Engineer: The target is the signal recognition particle 19 kDa protein from the TACK group.

Target sequence: MHRRERKVIYPSYFDSRLSRKDGRRVPRSLAIRGPTLQDLINALKSLSMSFDVERDKGRPSRWYKFEGRVLVHYEGKKEELLKILAEEMVRQRREISGRSGQGN

Starting nanobody, numbered sequentially: QVQLQESGGGLVQPGGSLRLSCAASGSTSSIKLMGWYRQPPGKQREWVATILSSGGILYADSVKGRFAISRDNAKNTVYLQMNDLKPEDTAVYYCNANSQGRRSWGQGTQVTVSS

The two are predicted to dock like this:
């Protein structure tokens, strides 16, 4: 490997409240409501990925000016990485909801 | 280092089925992602399916509903059940594993769908 490939990932890429035009980068079925930088970090840790955190960075969109971002070391396409992270974030949200819900 | 070995490829008629296997050996405890890619003749390698250590599963649109990925943790083996095979599915199929962003690839196994 000549250099490590880093992919810039923002929490808002995964936000079910956004249209794709407004910045969501995954299908709504793979999105969660109000994803945070910590949600993204937790998914990356669970998947044992190598990443750097930049808490004071945001997208040009005014809505998400200070959401933070991560720089993920991933050998592959960014679209693939987005779907992988989305699936893990959805799983983690369901785990929290299932724990709280008890009945389901 | 992780070593991956594919098996199960072959020649099959359209509409037929095959089951591919990918056995992982070596430092397997850190593998959180395994999946399948394929390279059709004269084309670039393309993603097929991914299975996460958490149980999450993702498919490319072209195979959704026809292919099923599964994992046997006890054997460190991932499977790709391929049903309703079409000539367009003809390719070398590669298993891959991802650990901390680093990928390992198998040698590939040929799948040919032809009359």
């Amino acid at each position: 490997m000549h250099r490590r490939e880093r992919k810039v990932i923002y929490p808002s890429y995964f936000d079910s409240r956004l249209s794709r035009k407004d910045g969501r980068r995954v299908p709504r079925s793979l999105a969660i409501r109000g994803p945070t930088l910590q949600d993204l970090i937790n998914a990356l840790k669970s998947l044992s990925m190598s990443f750097d955190v930049e808490r004071d960075k945001g997208r040009p969109s005014r809505w998400y000016k200070f959401e933070g971002r991560v720089l993920v070391h991933y050998e592959g396409k960014k679209e693939e990485l987005l779907k992988i992270l989305a699936e893990e974030m959805v799983r983690q949200r369901r785990e929290i909801s299932g724990r709280s819900g008890q009945g389901n | 280092q992780v070593q991956l070995q594919e098996s199960g490829g072959g020649l099959v008629q359209p509409g037929g089925s095959l089951r591919l296997s990918c056995a992982a050996s070596g430092s397997t405890s850190s593998i959180k992602l395994m999946g399948w890619y394929r390279q059709p003749p004269g084309k670039q390698r393309e993603w097929v399916a991914t299975i996460l250590s958490s149980g999450g599963i993702l498919y490319a649109d072209s195979v959704k509903g026809r292919f099923a990925i599964s994992r046997d943790n006890a054997k460190n083996t991932v499977y790709l059940q391929m049903n309703d095979l079409k000539p367009e599915d003809t390719a070398v199929y590669y298993c891959n594993a991802n650990s901390q962003g680093r990928r390992s690839w198998g040698q590939g196994t040929q799948v040919t769908v032809s009359s």

Analyst: Every structure and binding outcome here comes from a model, and none is measured.

Engineer: What happens with proline in place of Thr50 and glycine in place of Leu58, both in the nanobody's CDR2?

Analyst: Computed binding goes down. Neither version has a reliable docking position, so contacts cannot say why. The start remains the working design.

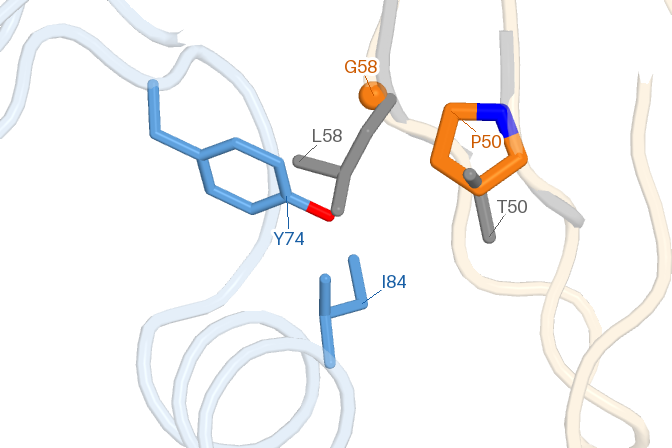
Proline 50 and glycine 58 near target Tyr74 and Ile84, old binder overlaid on the new pose, with old side chains gray, new ones orange and target residues blue. Each close-up shows one of several predicted models, with close polar atoms joined by dashes; some don't hold up in repeat predictions, and the text doesn't count them.

Engineer: Take tryptophan in place of Leu33, glutamate in place of Leu58, isoleucine in place of Asn98 and glutamine in place of Gly101.

Analyst: That lowers computed binding. The replacements span all three CDRs, and the pose stays uncertain.

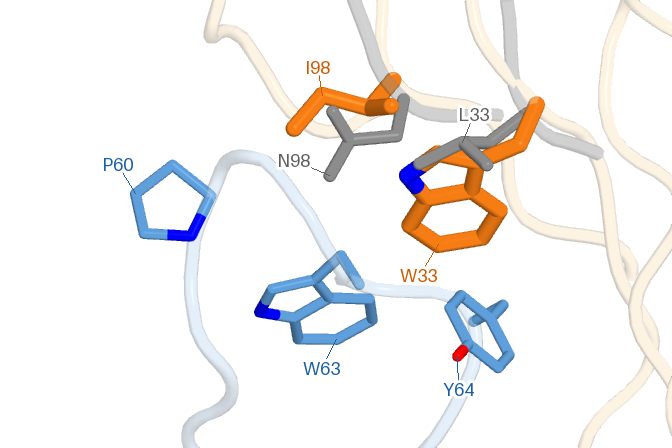
Tryptophan 33 and isoleucine 98 near target Pro60, Trp63 and Tyr64, old binder overlaid on the new pose.

Engineer: And glutamate in place of Gly56, with tryptophan in place of Arg103?

Analyst: Computed binding falls. CDR2 gains an acid and CDR3 loses a base, but there are no trustworthy contacts to interpret.

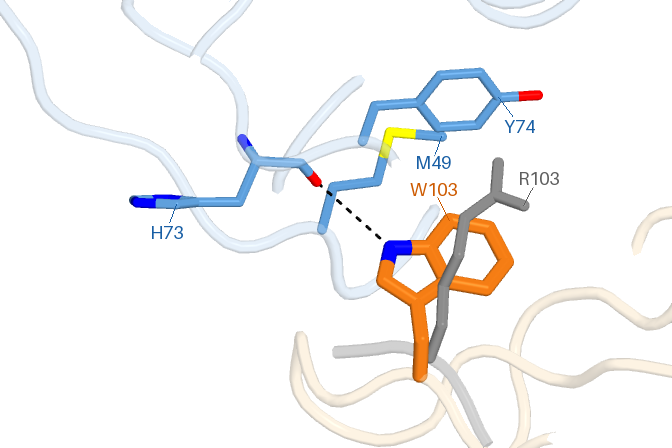
Tryptophan 103 near target Met49, His73 and Tyr74, old binder overlaid on the new pose.

Engineer: What about arginine in place of Lys32, lysine in place of Leu33, valine in place of Ile57 and methionine in place of Arg102?

Analyst: Down goes computed binding, with the nanobody's placement still unresolved.

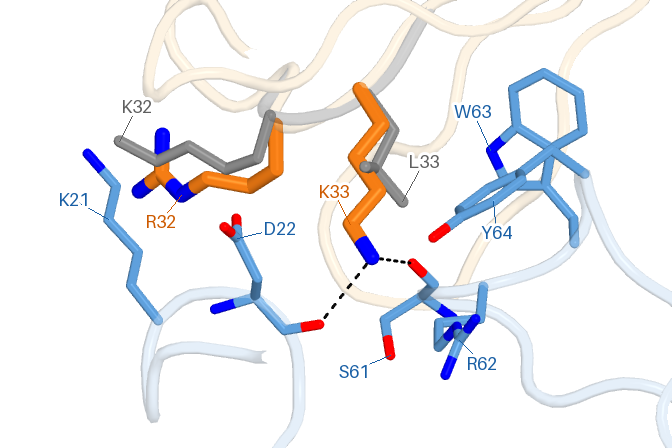
Arginine 32 and lysine 33 near target Asp22, Arg62 and Trp63, old binder overlaid on the new pose.

Engineer: Suppose CDR2 gets aspartate in place of Ser54 and phenylalanine in place of Leu58.

Analyst: Computed binding drops, and no dependable pose explains it. The working design is still the start.

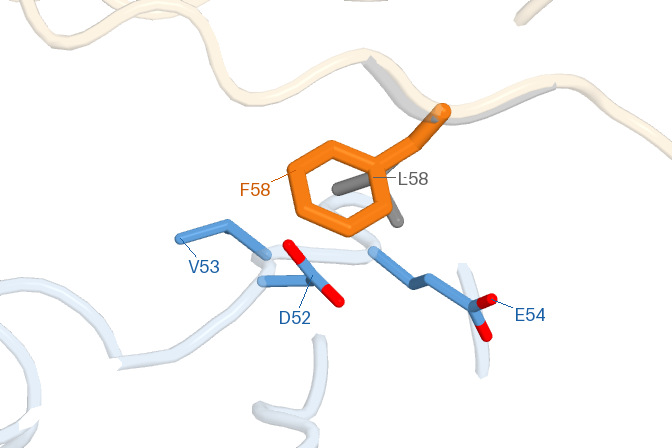
Phenylalanine 58 near target Asp52, Val53 and Glu54, old binder overlaid on the new pose.

Engineer: How about isoleucine in place of Leu33 and threonine in place of Ile57?

Analyst: Computed binding goes up sharply, and a defined pose appears. Ile33, in CDR1, rests against the target's helical Ile84, while Thr57 only grazes target Glu87. Isoleucine branches nearer the backbone than leucine and may fit this hydrophobic spot better, though neither replacement is isolated. This becomes the working design.

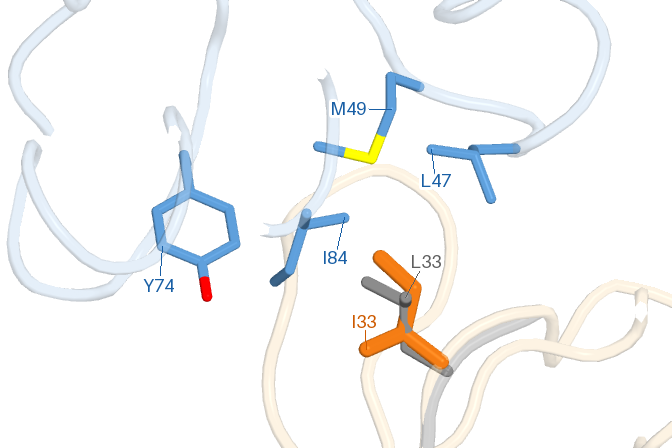
Isoleucine 33 with target Leu47, Met49, Tyr74 and Ile84.

Engineer: From there, leucine in place of Ser30 and glutamate in place of Leu58?

Analyst: Computed binding plunges, and the pose becomes uncertain. Binder Ser30 only brushes target Ser48, but Leu58 lies against target Leu30, Lys83, Ile84 and Glu87. Glutamate there plausibly spoils nonpolar packing and repels Glu87.

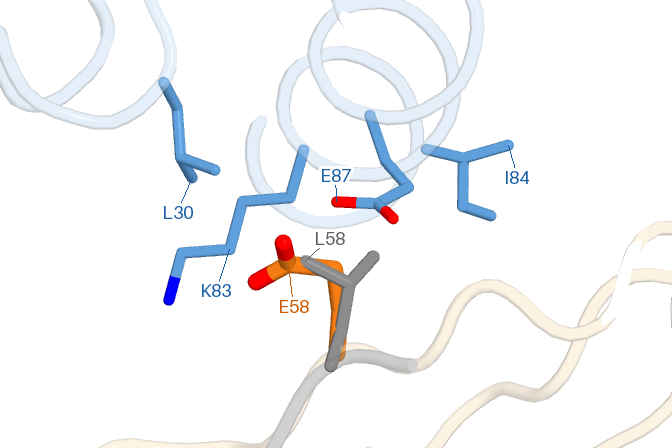
Glutamate 58 with target Leu30, Lys83, Ile84 and Glu87.

Engineer: What do isoleucine in place of Ser54 and tyrosine in place of Arg102 do?

Analyst: They send computed binding far down. Ile54 keeps serine's contact with target Arg91 but has no hydroxyl to bond with target Glu88. Tyr102 removes the like-charge pairing of Arg102 with target Arg4, yet only skims target His73 and Glu75. Any relief from repulsion seems to be outweighed.

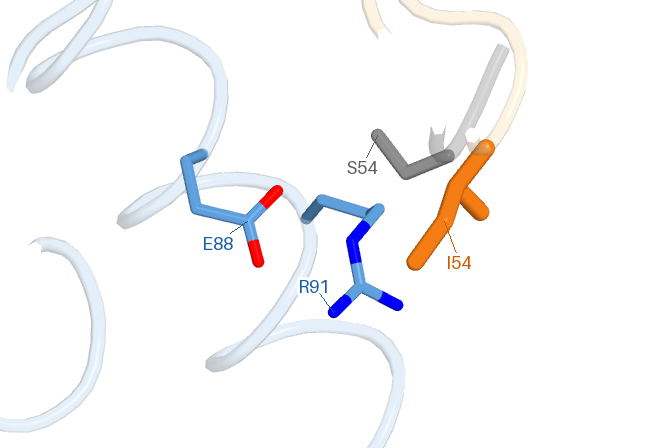
Isoleucine 54 with target Glu88 and Arg91.

Engineer: In CDR3, what about phenylalanine in place of Gly101 and glutamine in place of Arg102?

Analyst: There is a steep fall in computed binding, and no reliable pose remains. Gly101 bonds backbone to backbone with Glu75 in a target loop, and a bulky ring may prevent so close an approach.

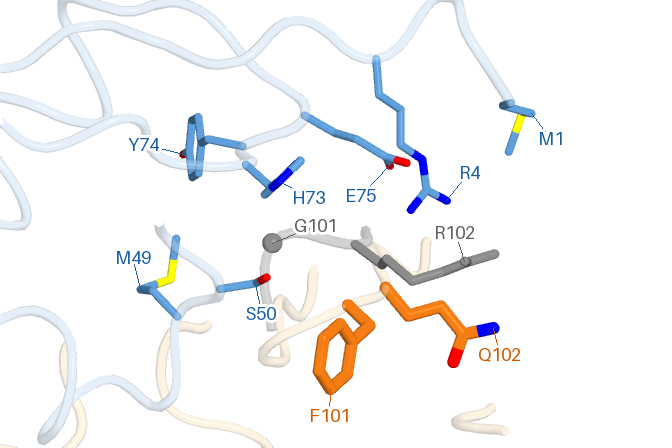
Phenylalanine 101 and glutamine 102 overlaid on the earlier pose, near target Arg4, His73 and Glu75.

Engineer: And tryptophan in place of Thr50, with glutamate in place of Ser54?

Analyst: Computed binding goes down. Trp50 presses on target Glu80 and Ile84, where threonine barely reaches Ile84, and binder Gln100 gains a backbone bond to target Ser48. But Glu54, though still against target Arg91, loses the hydrogen bond to Glu88, a fellow acid, and binder Leu58 leaves target Leu30. The larger side chains may disturb CDR2's seating.

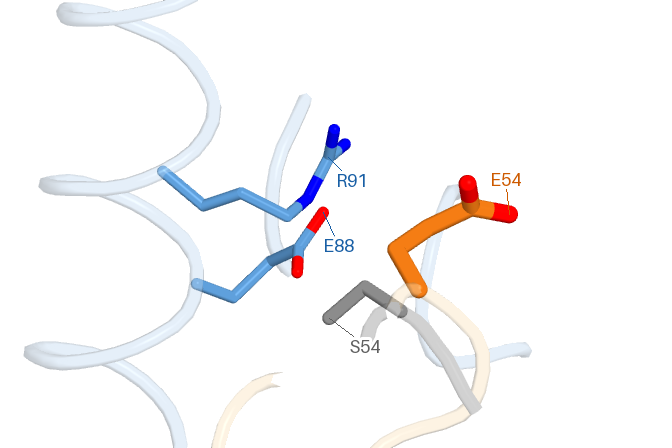
Glutamate 54 with target Glu88 and Arg91.

Engineer: Consider valine in place of Ile33, valine in place of Thr50, histidine in place of Gly101 and histidine in place of Arg103.

Analyst: Computed binding drops heavily, and the docking becomes unreliable. In the working design, positions 33 and 50 touch target Ile84, Gly101 bonds to Glu75, and Arg103 bonds to Tyr74 and Glu75 while forming a salt bridge with Glu80. With all four altered, no single cause stands out.

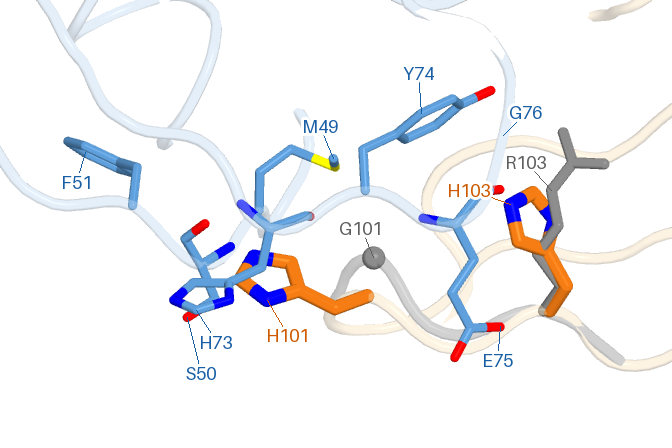
Histidines 101 and 103 overlaid on the earlier pose, near target His73, Tyr74 and Glu75.

Engineer: What comes of phenylalanine in place of Leu58 and valine in place of Asn98?

Analyst: Much lower computed binding. Of leucine's target partners, Phe58 keeps only Glu87. Val98 still grazes target Met49 and Tyr74, but no longer Glu75. Binder Ser54 also loses its bond to Glu88, and Arg103 its packing on Glu75. Hydrophobicity alone seems insufficient at 58; shape probably matters too.

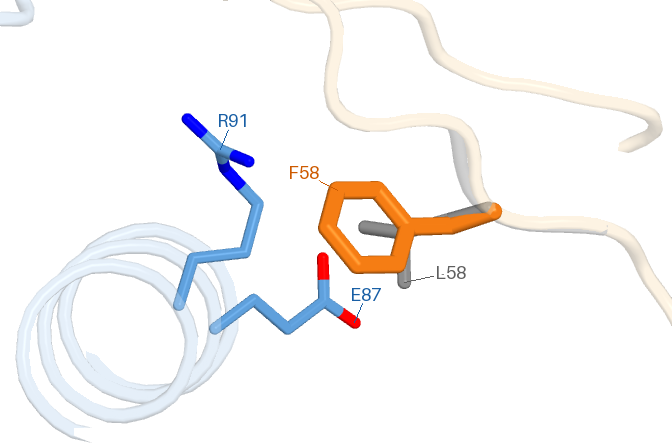
Phenylalanine 58 near target Glu87 and Arg91, old binder overlaid on the new pose.

Engineer: How do asparagine in place of Gly56 and methionine in place of Leu58 fare?

Analyst: Computed binding declines. Asn56 adds just a light touch on target Arg91 to glycine's on Glu87. Met58 retains target Lys83, Ile84 and Glu87 but misses Leu30. Binder Leu52 comes off Glu87, and Ser54 loses its Glu88 bond. Unbranched methionine may fill leucine's space imperfectly.

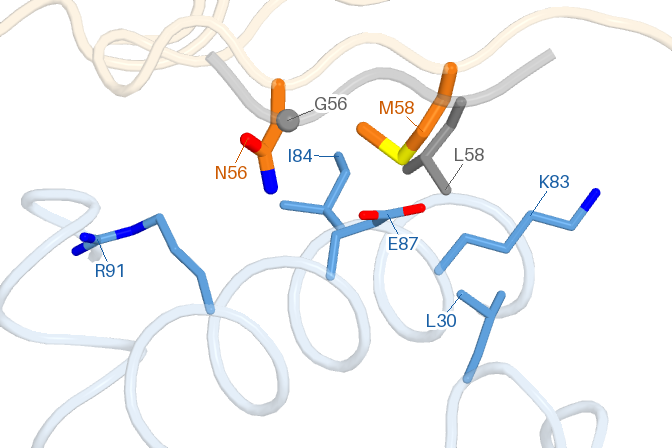
Asparagine 56 and methionine 58 with target Leu30, Ile84, Glu87 and Arg91.

Engineer: And glycine in place of Gln100, with serine in place of Gly101?

Analyst: Computed binding rises, making this the working design. Gly100 keeps only Ser48 among glutamine's faint target contacts, and Ser101 trades the Glu75 backbone bond for light touches. In the framework, Tyr37 now packs against target Lys77 and bonds to its backbone, while Trp47 meets target Glu79. Binder Lys32 and Leu52 lose packing on Ser48 and Leu47 respectively, and Ser54 its Glu88 bond. A reshaped CDR3 may let the framework settle closer, compensating for those losses.

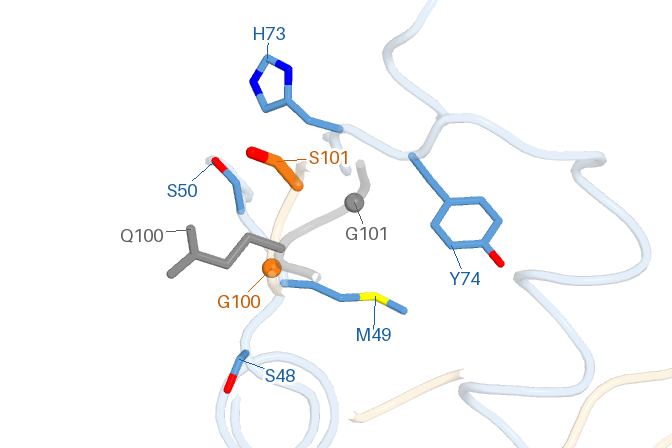
Glycine 100 and serine 101 with target Ser48, Ser50 and His73.

Engineer: Now take tyrosine in place of Lys32, histidine in place of Thr50, tyrosine in place of Gly56 and histidine in place of Ser101.

Analyst: Computed binding goes down a long way, leaving no credible pose. In the working design, Lys32 leans on target Leu47, Thr50 bonds to Glu80 and packs on Ile84, and Gly56 and Ser101 make only light contact. Four added rings may overcrowd the interface.

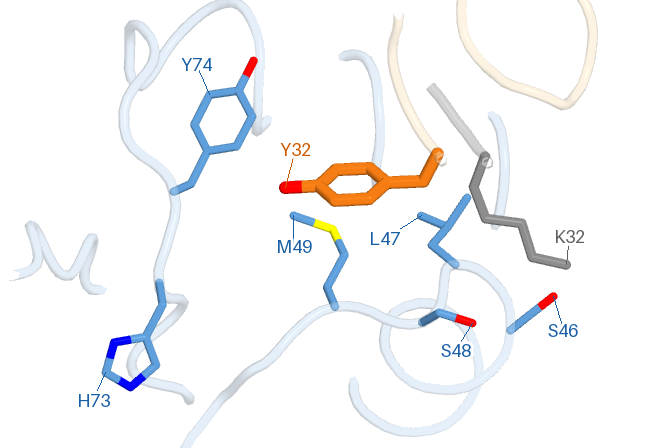
Tyrosine 32 with target Ser46, Leu47 and Ser48.

Engineer: What about valine in place of Ser53, isoleucine in place of Ser99, glycine in place of Ser101 and asparagine in place of Arg103?

Analyst: Computed binding goes up, so these carry forward. Positions 53 and 99 make no steady target contact before or after. Gly101 restores the backbone bond to target Glu75. Asn103 also hydrogen-bonds with Glu75, but gives up arginine's Tyr74 bond and Glu80 salt bridge.

The pose shifts: binder Lys32, Ile33 and Ser54 gain packing on target Ser48, Leu47 and Arg91 respectively, while the framework releases Lys77 and Glu79. The salt bridge appears dispensable here, though no one replacement can take the credit.

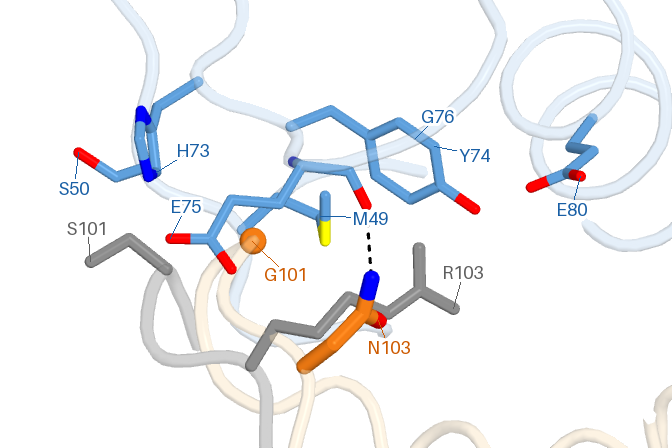
Glycine 101 and asparagine 103 with target Tyr74, Glu75 and Glu80.

Engineer: Which design comes out best overall?

Analyst: That variant, with computed binding far above the start and a confidently modelled interface. It carries Ile33, Val53, Thr57, Ile99, Gly100 and Asn103.

Final sequence: QVQLQESGGGLVQPGGSLRLSCAASGSTSSIKIMGWYRQPPGKQREWVATILVSGGTLYADSVKGRFAISRDNAKNTVYLQMNDLKPEDTAVYYCNANIGGRNSWGQGTQVTVSS

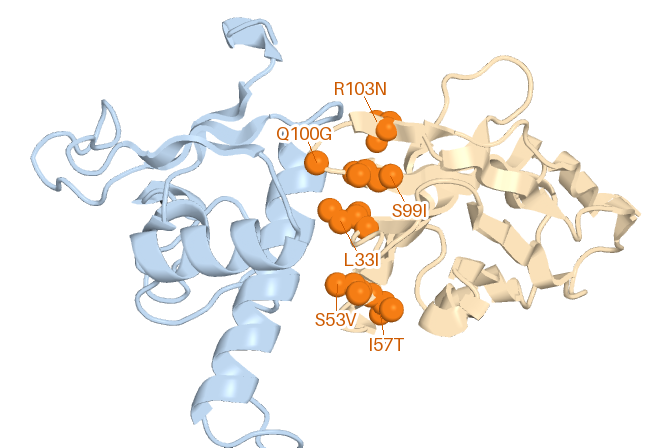
The final complex, target pale blue and binder pale orange, with side chains that differ from the start as orange spheres.

Engineer: So what does this target want from a binder?

Analyst: The predictions favor branched aliphatic side chains against its helices: binder Ile33 on target Leu47 and Ile84, Leu52 on Leu47, Glu87 and Glu88, and Leu58 on Leu30, Lys83, Ile84 and Glu87. Compact Thr50 adds packing on Ile84, and Lys32 covers Leu47 and Ser48.

Hydroxyl groups suit the charged residues nearby, with binder Ser54 bonding to target Glu88 and Arg91, and framework Tyr37 to Glu80. Framework Trp47 rests on target Lys83. In CDR3, the predictions favor Gly101 and Asn103 for backbone hydrogen bonding with target Glu75, supported by Asn98 against Tyr74 and Arg102 against Glu75.

They argue against replacing the binder's Leu58, putting acids at 54, or putting rings at 50 or 101. Those lessons are inferences, since every variant combines several replacements.